Researcher: The target is a DsrE family protein from Campylobacterales, possibly just one domain of it: MKKENLLIVISTDNVDSIMKFPLLYGGVSIPRGYWKRVHIMFWGASIEVAKNNIKVQEKVQLMQKDGVEFSSCIVCAQEYNTVEVFENIGISCNHTGELLNEALQNDTVWATLTV

The starting binder is a nanobody, numbered sequentially along its chain: QVQLVESGGGSVQAGGSLRLSCAASGRTSSIYGIAWFRQAPGKERENVAVIYFRTDSTYYAESVKGRFTISRDNAKNTVYLQMNSLKPEDTAVYYCAAKVDDPDSDDPFSLYWYWGQGTQVTVSS

The two are predicted to dock like this:
Amino acid sequence: MKKENLLIVISTDNVDSIMKFPLLYGGVSIPRGYWKRVHIMFWGASIEVAKNNIKVQEKVQLMQKDGVEFSSCIVCAQEYNTVEVFENIGISCNHTGELLNEALQNDTVWATLTV
Amino acid sequence: QVQLVESGGGSVQAGGSLRLSCAASGRTSSIYGIAWFRQAPGKERENVAVIYFRTDSTYYAESVKGRFTISRDNAKNTVYLQMNSLKPEDTAVYYCAAKVDDPDSDDPFSLYWYWGQGTQVTVSS
């Protein structure tokens, strides 16, 4: 059975890496039908990039209109003072470890990538 | 070469309904999805609703959720926007747009909106 859901975890602070793969590939995945569900998480150092980089924020907002979901680890987001910024641009701040664990343990439904 | 023709616009009283149609012709197999955008005078163009054909993904702007429904008739290559409970602030030119691969982009995963001509919707108090 073909995996239908894609989880991408972004932990790098390299803007070019973020833009050139997870936000690029994730951005075509729903329109082209590669994945039924795409979820992208900001963890660790990537949270500061998403807080401060307008190009990243604009791309996130465009991708959400294509059906891509975004979230961030709430503990990390609180440490970087990003919760309000993220909620305003549609990045859900929650305990993302539960979804991460679900995706890692259910490899018949989820494919997972880390950047 | 894709051609998009909007129809169904017009004038209606607040609380009324309209149904817009977006008929696609030409290379319709290259279309991943259809969106409706709107632009009121002096305002930026706003994405109102999207439907993607291969994923059944839909999007609605918060201002229209529960009132507007996007749908597709595959046999006729037509996408509809059913607009219920219309308000004066819904007054705008409504455009359909087709999402296609961008042939001029360096990025192999770049997509592009191809625009229709627009149809006027006017909602009076």

Modeller: Every structure and effect here comes from computation, and none has experimental confirmation.

Researcher: Would the binder replacements Y32K and P108T together tighten or loosen the grip on the target?

Modeller: Loosen it greatly, by prediction. The binder's Y32, in CDR1, rests against target P31 and R32, while its P108, in CDR3, makes a backbone hydrogen bond to R32. The candidate has no reliable placement. Lysine could repel that arginine, and losing proline could relax the loop, but the two effects can't be separated.

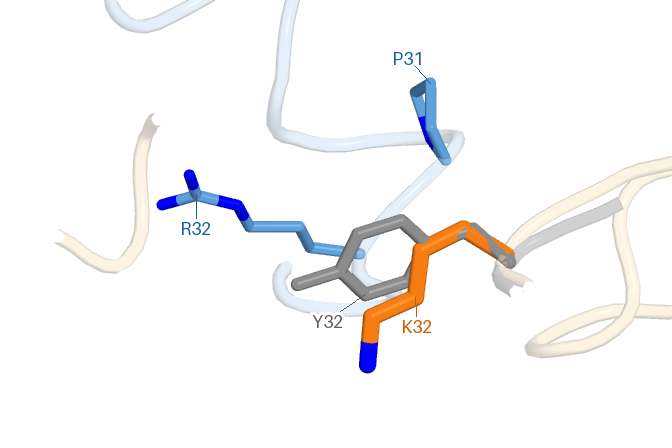
Y32K laid onto the earlier pose beside target P31 and R32, with the old side chain gray, the new one orange and target residues blue. Here and below, any dashes link polar atoms that lie close in one sampled model; some don't hold up in repeat predictions, and the text doesn't count them.

Researcher: Is binding lost with T55Y?

Modeller: No, the prediction is a gain. In CDR2, T55 touches target I30 and G33 and hydrogen-bonds to the I30 backbone. Tyrosine instead reaches target W35 and K36, and binder Y52 gains contact with I30. Binder R54 and S57 lose hydrogen bonds to the backbones of target R32 and D66, but the broad ring's packing apparently outweighs that. This becomes the baseline.

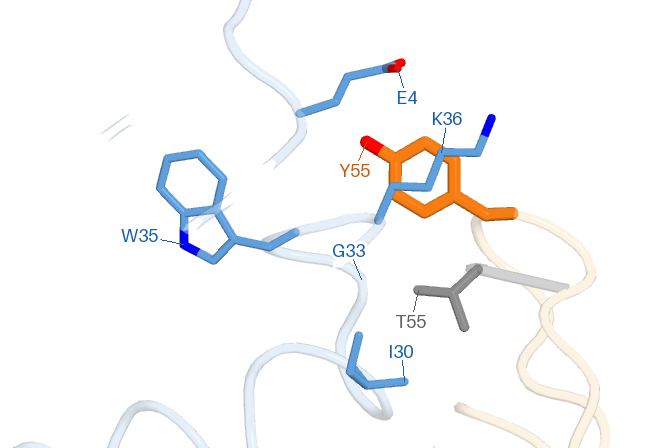
T55Y with target E4, I30, G33, W35 and K36.

Researcher: Is the D56G candidate a poorer binder than the baseline?

Modeller: No, it's modelled as about equivalent. Neither aspartate nor glycine at this CDR2 position keeps steady contact with the target, so the side chain seems dispensable. The baseline keeps D56.

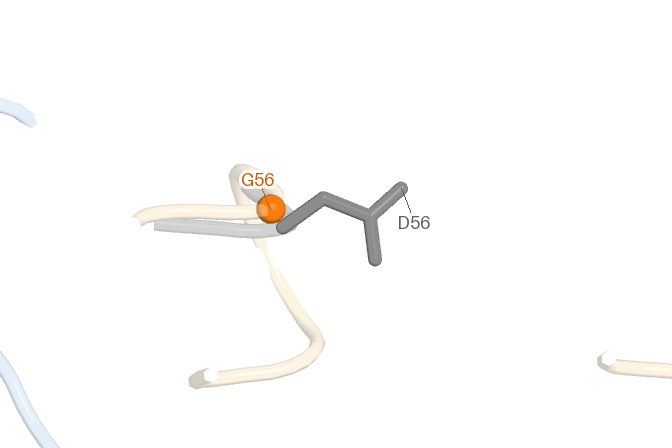
D56G, with no target residue close enough to be drawn.

Researcher: What happens to binding if we go with Y52M?

Modeller: Predicted binding gets much weaker. Y52, in CDR2, lies against target I30, P31 and D66 and hydrogen-bonds to D66. Methionine is hydrophobic but has neither the flat ring nor the hydroxyl, which may be why the complex no longer has a convincing arrangement. Y52 stays.

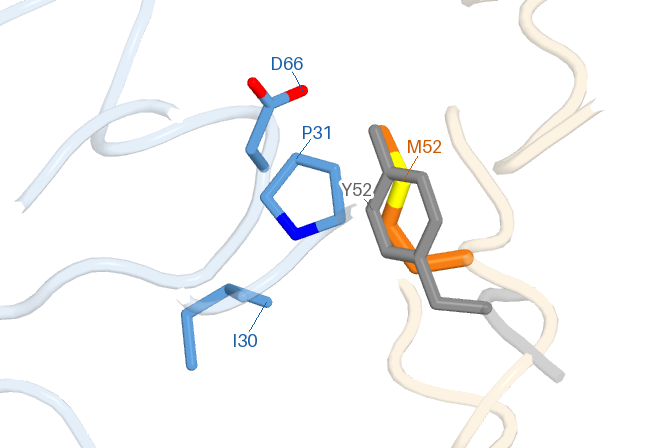
Y52M with target I30, P31 and D66.

Researcher: Would Y52R with K99E help or hurt the interaction?

Modeller: Hurt, and badly, in the model. Arginine removes the tyrosine ring from target I30 and P31. K99, in CDR3, only grazes target P31 and D66, but glutamate would put a negative charge near that aspartate. The binding geometry becomes uncertain, and either replacement could be responsible.

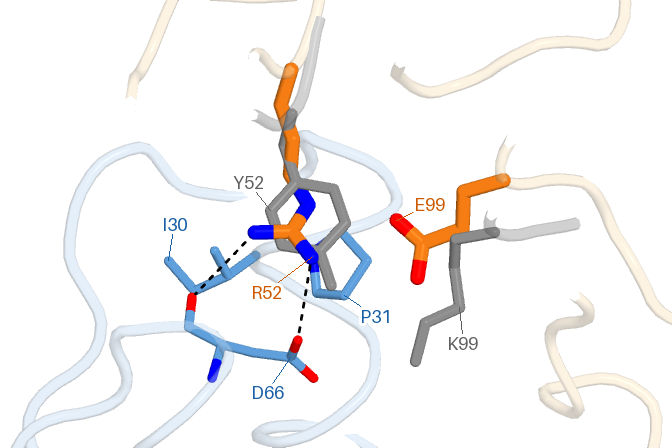
Y52R and K99E with target I30, P31 and D66.

Researcher: Would K99D on its own tighten or loosen the grip?

Modeller: It's expected to loosen it sharply. Even with binder Y52 intact, no dependable pose emerges. The lysine's contact is marginal, so charge is the likelier explanation: an acid replaces a positive group near target D66. The baseline is unchanged.

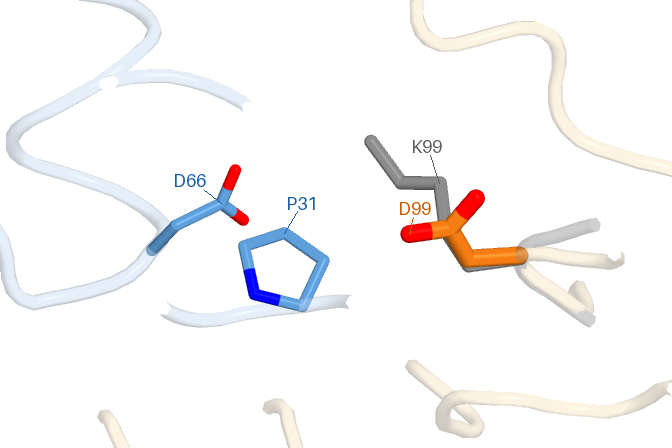
K99D laid onto the earlier pose beside target P31 and D66.

Researcher: Is binding lost with Y55N?

Modeller: Yes, computed binding declines steeply. Asparagine gives up the packing on target W35 and K36 and hydrogen-bonds to the I30 backbone, as threonine did. Binder R54 recovers its contact and hydrogen bond with target R32, while binder Y52 loses I30. Both small polar residues trail tyrosine, suggesting that covering this surface matters more than those hydrogen bonds. We keep Y55.

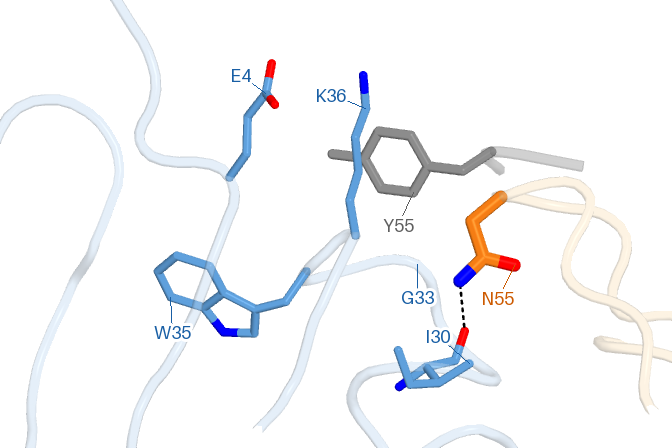
Y55N with target E4, I30, G33, W35 and K36.

Researcher: Is the K99R candidate a poorer binder than the baseline?

Modeller: No, it's predicted to be a better one, and it becomes the baseline. Arginine, like lysine, only brushes target P31 and D66, so the contacts don't explain the gain. Its broader positive group may suit D66 better, which would fit the poor showing of acids here.

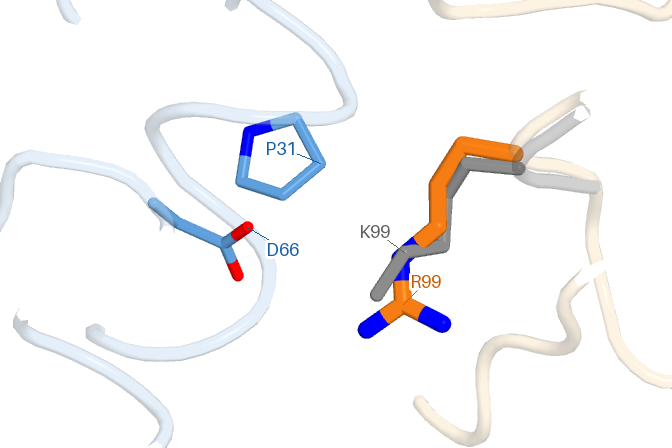
K99R with target P31 and D66.

Researcher: What happens to binding with Y52S?

Modeller: It falls a long way in the prediction, with no trustworthy pose. Serine keeps a hydroxyl, but is probably too short to reach target D66 or cover I30 and P31 as tyrosine does.

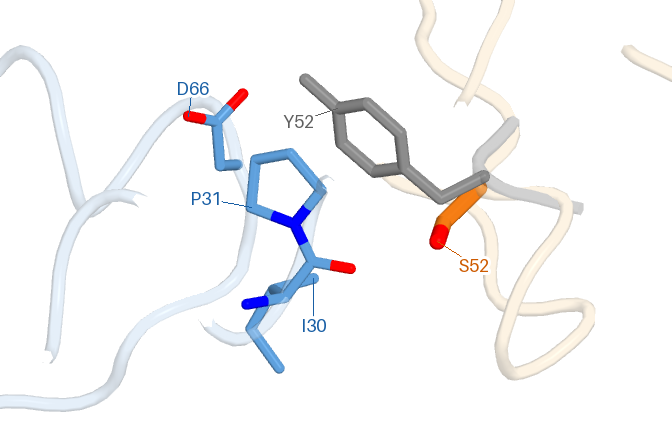
Y52S laid onto the earlier pose beside target I30, P31 and D66.

Researcher: Would Y52L help or hurt?

Modeller: The model says it would hurt severely, again leaving the placement unresolved. Leucine offers hydrophobic bulk for target I30 and P31, but no hydrogen bond for D66. Taken with methionine and serine, this suggests the site needs tyrosine's combination of ring, reach and hydroxyl. Y52 remains.

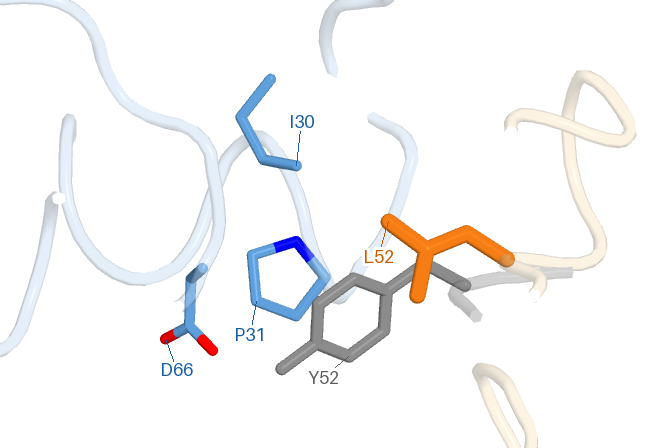
Y52L with target I30, P31 and D66.

Researcher: Would R54Q with L111Y tighten or loosen the grip?

Modeller: Loosen it considerably, as modelled. In CDR2, glutamine keeps R54's contact with target G33 and removes a positive charge near target K2, which looks harmless. In CDR3, L111 nestles against target V28 and P31, whereas tyrosine finds no lasting contact. Binder Y59 also moves from target K65 to I30, D66 and G67. I suspect the lost leucine, though this pair can't establish that.

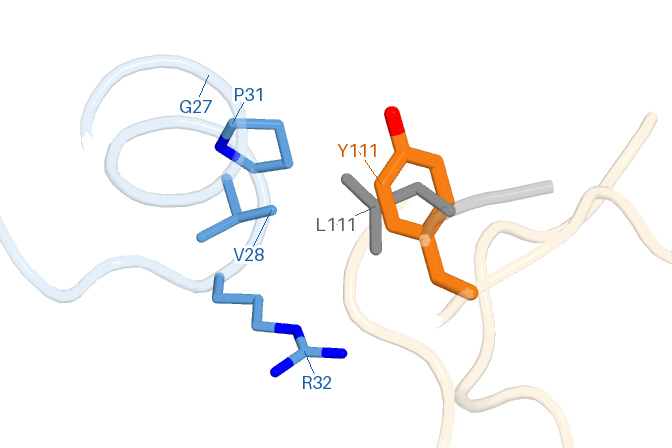
L111Y with target G27, V28, P31 and R32.

Researcher: Is binding lost with L111P?

Modeller: Yes, predicted binding declines heavily. Proline also fails to hold target V28 and P31. Binder Y59 makes the same shift, and binder Y55 loses target W35. With both a larger and a smaller residue losing contact, leucine's shape seems well matched to this helical patch. L111 stays.

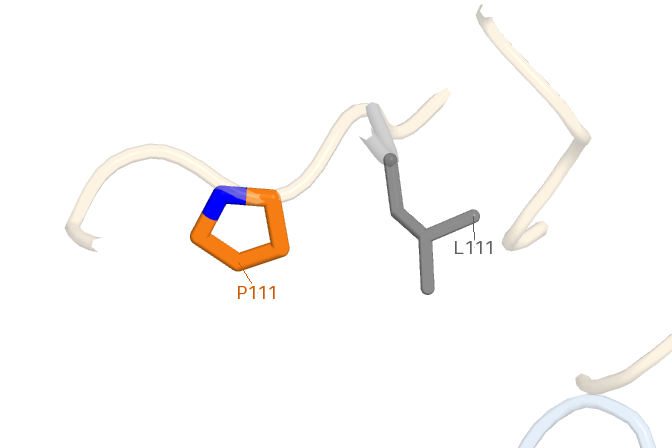
L111P, with the old binder laid onto the new pose and no target residue close enough to be drawn.

Researcher: Is the D107T candidate a poorer binder than the baseline?

Modeller: Yes, a poorer one by prediction, though the drop is less severe. D107, in CDR3, only skims target L24, and threonine has no consistent contact. Elsewhere, binder Y52 loses target I30, binder Y55 loses target W35, and binder Y59 again leaves target K65 for I30, D66 and G67. The aspartate may help set how the binder sits. It's retained.

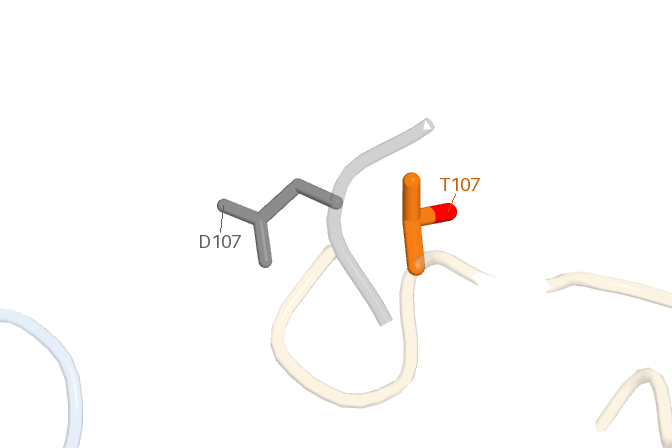
D107T, with the old binder laid onto the new pose and no target residue close enough to be drawn.

Researcher: What happens to binding if we go with Y32F?

Modeller: Nothing really; the computed binding is roughly unchanged. Phenylalanine lies against target P31 and R32 just as tyrosine does, and binder L111 adds a contact with R32. The hydroxyl appears unnecessary here, but the baseline keeps Y32.

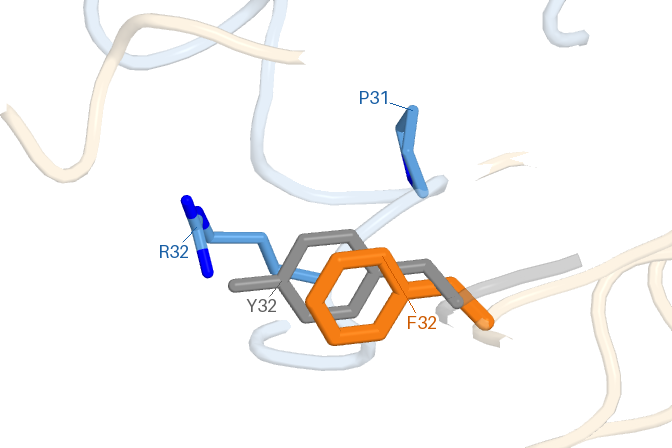
Y32F with target P31 and R32.

Researcher: Would Y32D with D107P help or hurt?

Modeller: It's predicted to hurt a great deal, and no credible pose remains. Aspartate might attract target R32, but it removes the ring covering R32 and P31. Proline constrains CDR3 near target L24, at a position already sensitive to change. Either could account for the loss.

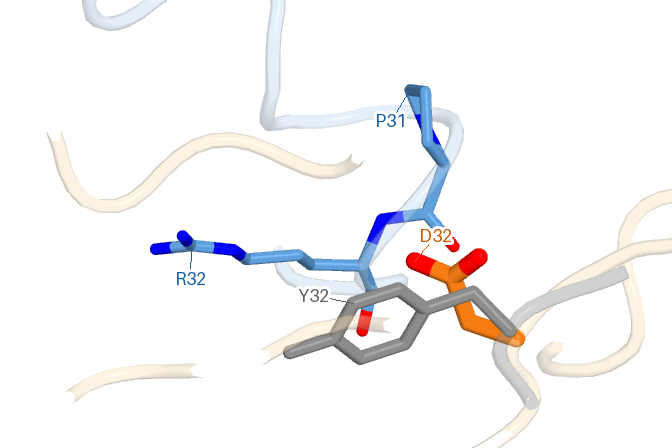
Y32D laid onto the earlier pose beside target P31 and R32.

Researcher: Would D56G with S57V tighten or loosen the grip?

Modeller: Tighten it, according to the prediction, and both are carried forward. Binder position 56 still makes no steady contact. Next to it in CDR2, S57 scarcely reaches target I30 and K36, whereas valine packs against I30, a natural hydrophobic pairing. D56G alone was neutral on an earlier baseline, so valine is the likelier contributor, although glycine could help the loop accommodate it.

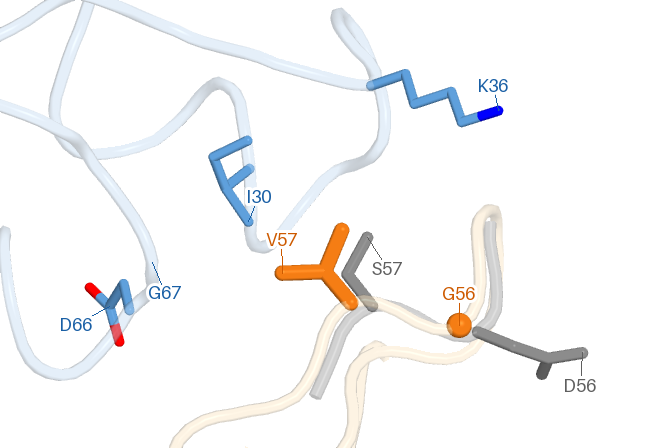
S57V and D56G with target I30, K36, D66 and G67.

Researcher: Which design comes out best overall?

Modeller: That last candidate, carrying T55Y, D56G, S57V and K99R. It's predicted to bind far better than the start, with moderate confidence in its interface, where binder R99 now forms a salt bridge with target D66.

Its sequence is: QVQLVESGGGSVQAGGSLRLSCAASGRTSSIYGIAWFRQAPGKERENVAVIYFRYGVTYYAESVKGRFTISRDNAKNTVYLQMNSLKPEDTAVYYCAARVDDPDSDDPFSLYWYWGQGTQVTVSS

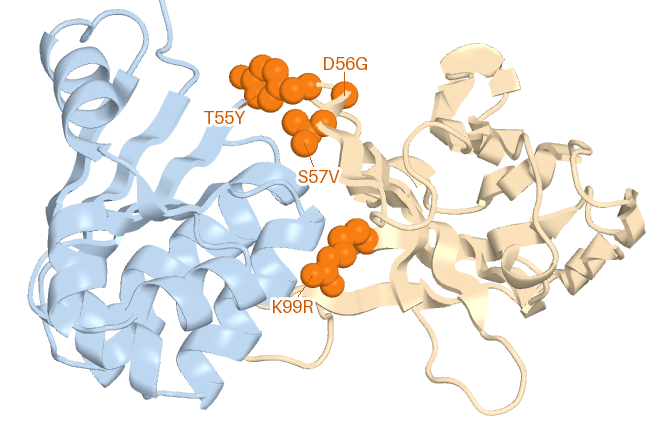
The whole final complex, with the target pale blue, the binder pale orange and side chains that differ from the start as orange spheres.

Researcher: So what does this target want from a binder?

Modeller: The predictions favor close packing around the target's helical stretch from V28 to R32. On the binder, that means tyrosine at 52 to cover I30 and P31 and hydrogen-bond to D66, an aromatic ring at 32 against P31 and R32, and leucine at 111 against V28 and P31. Tyrosine at 55 extends the interface over target G33, W35 and K36, and valine at 57 probably helps through I30. Near target D66, position 99 does best with arginine.

Binder F109 on target L24, Y25 and V28, binder Y59 on target K65, and binder D101's salt bridge with target R32 also contribute contacts, though none is varied. Binder P108, with its backbone hydrogen bond to R32, is never changed alone.

The predictions argue against an acid at 99, small polar residues at 55, and replacing Y52, L111 or D107. Charged residues at 32 also look risky, although they appear only in paired replacements.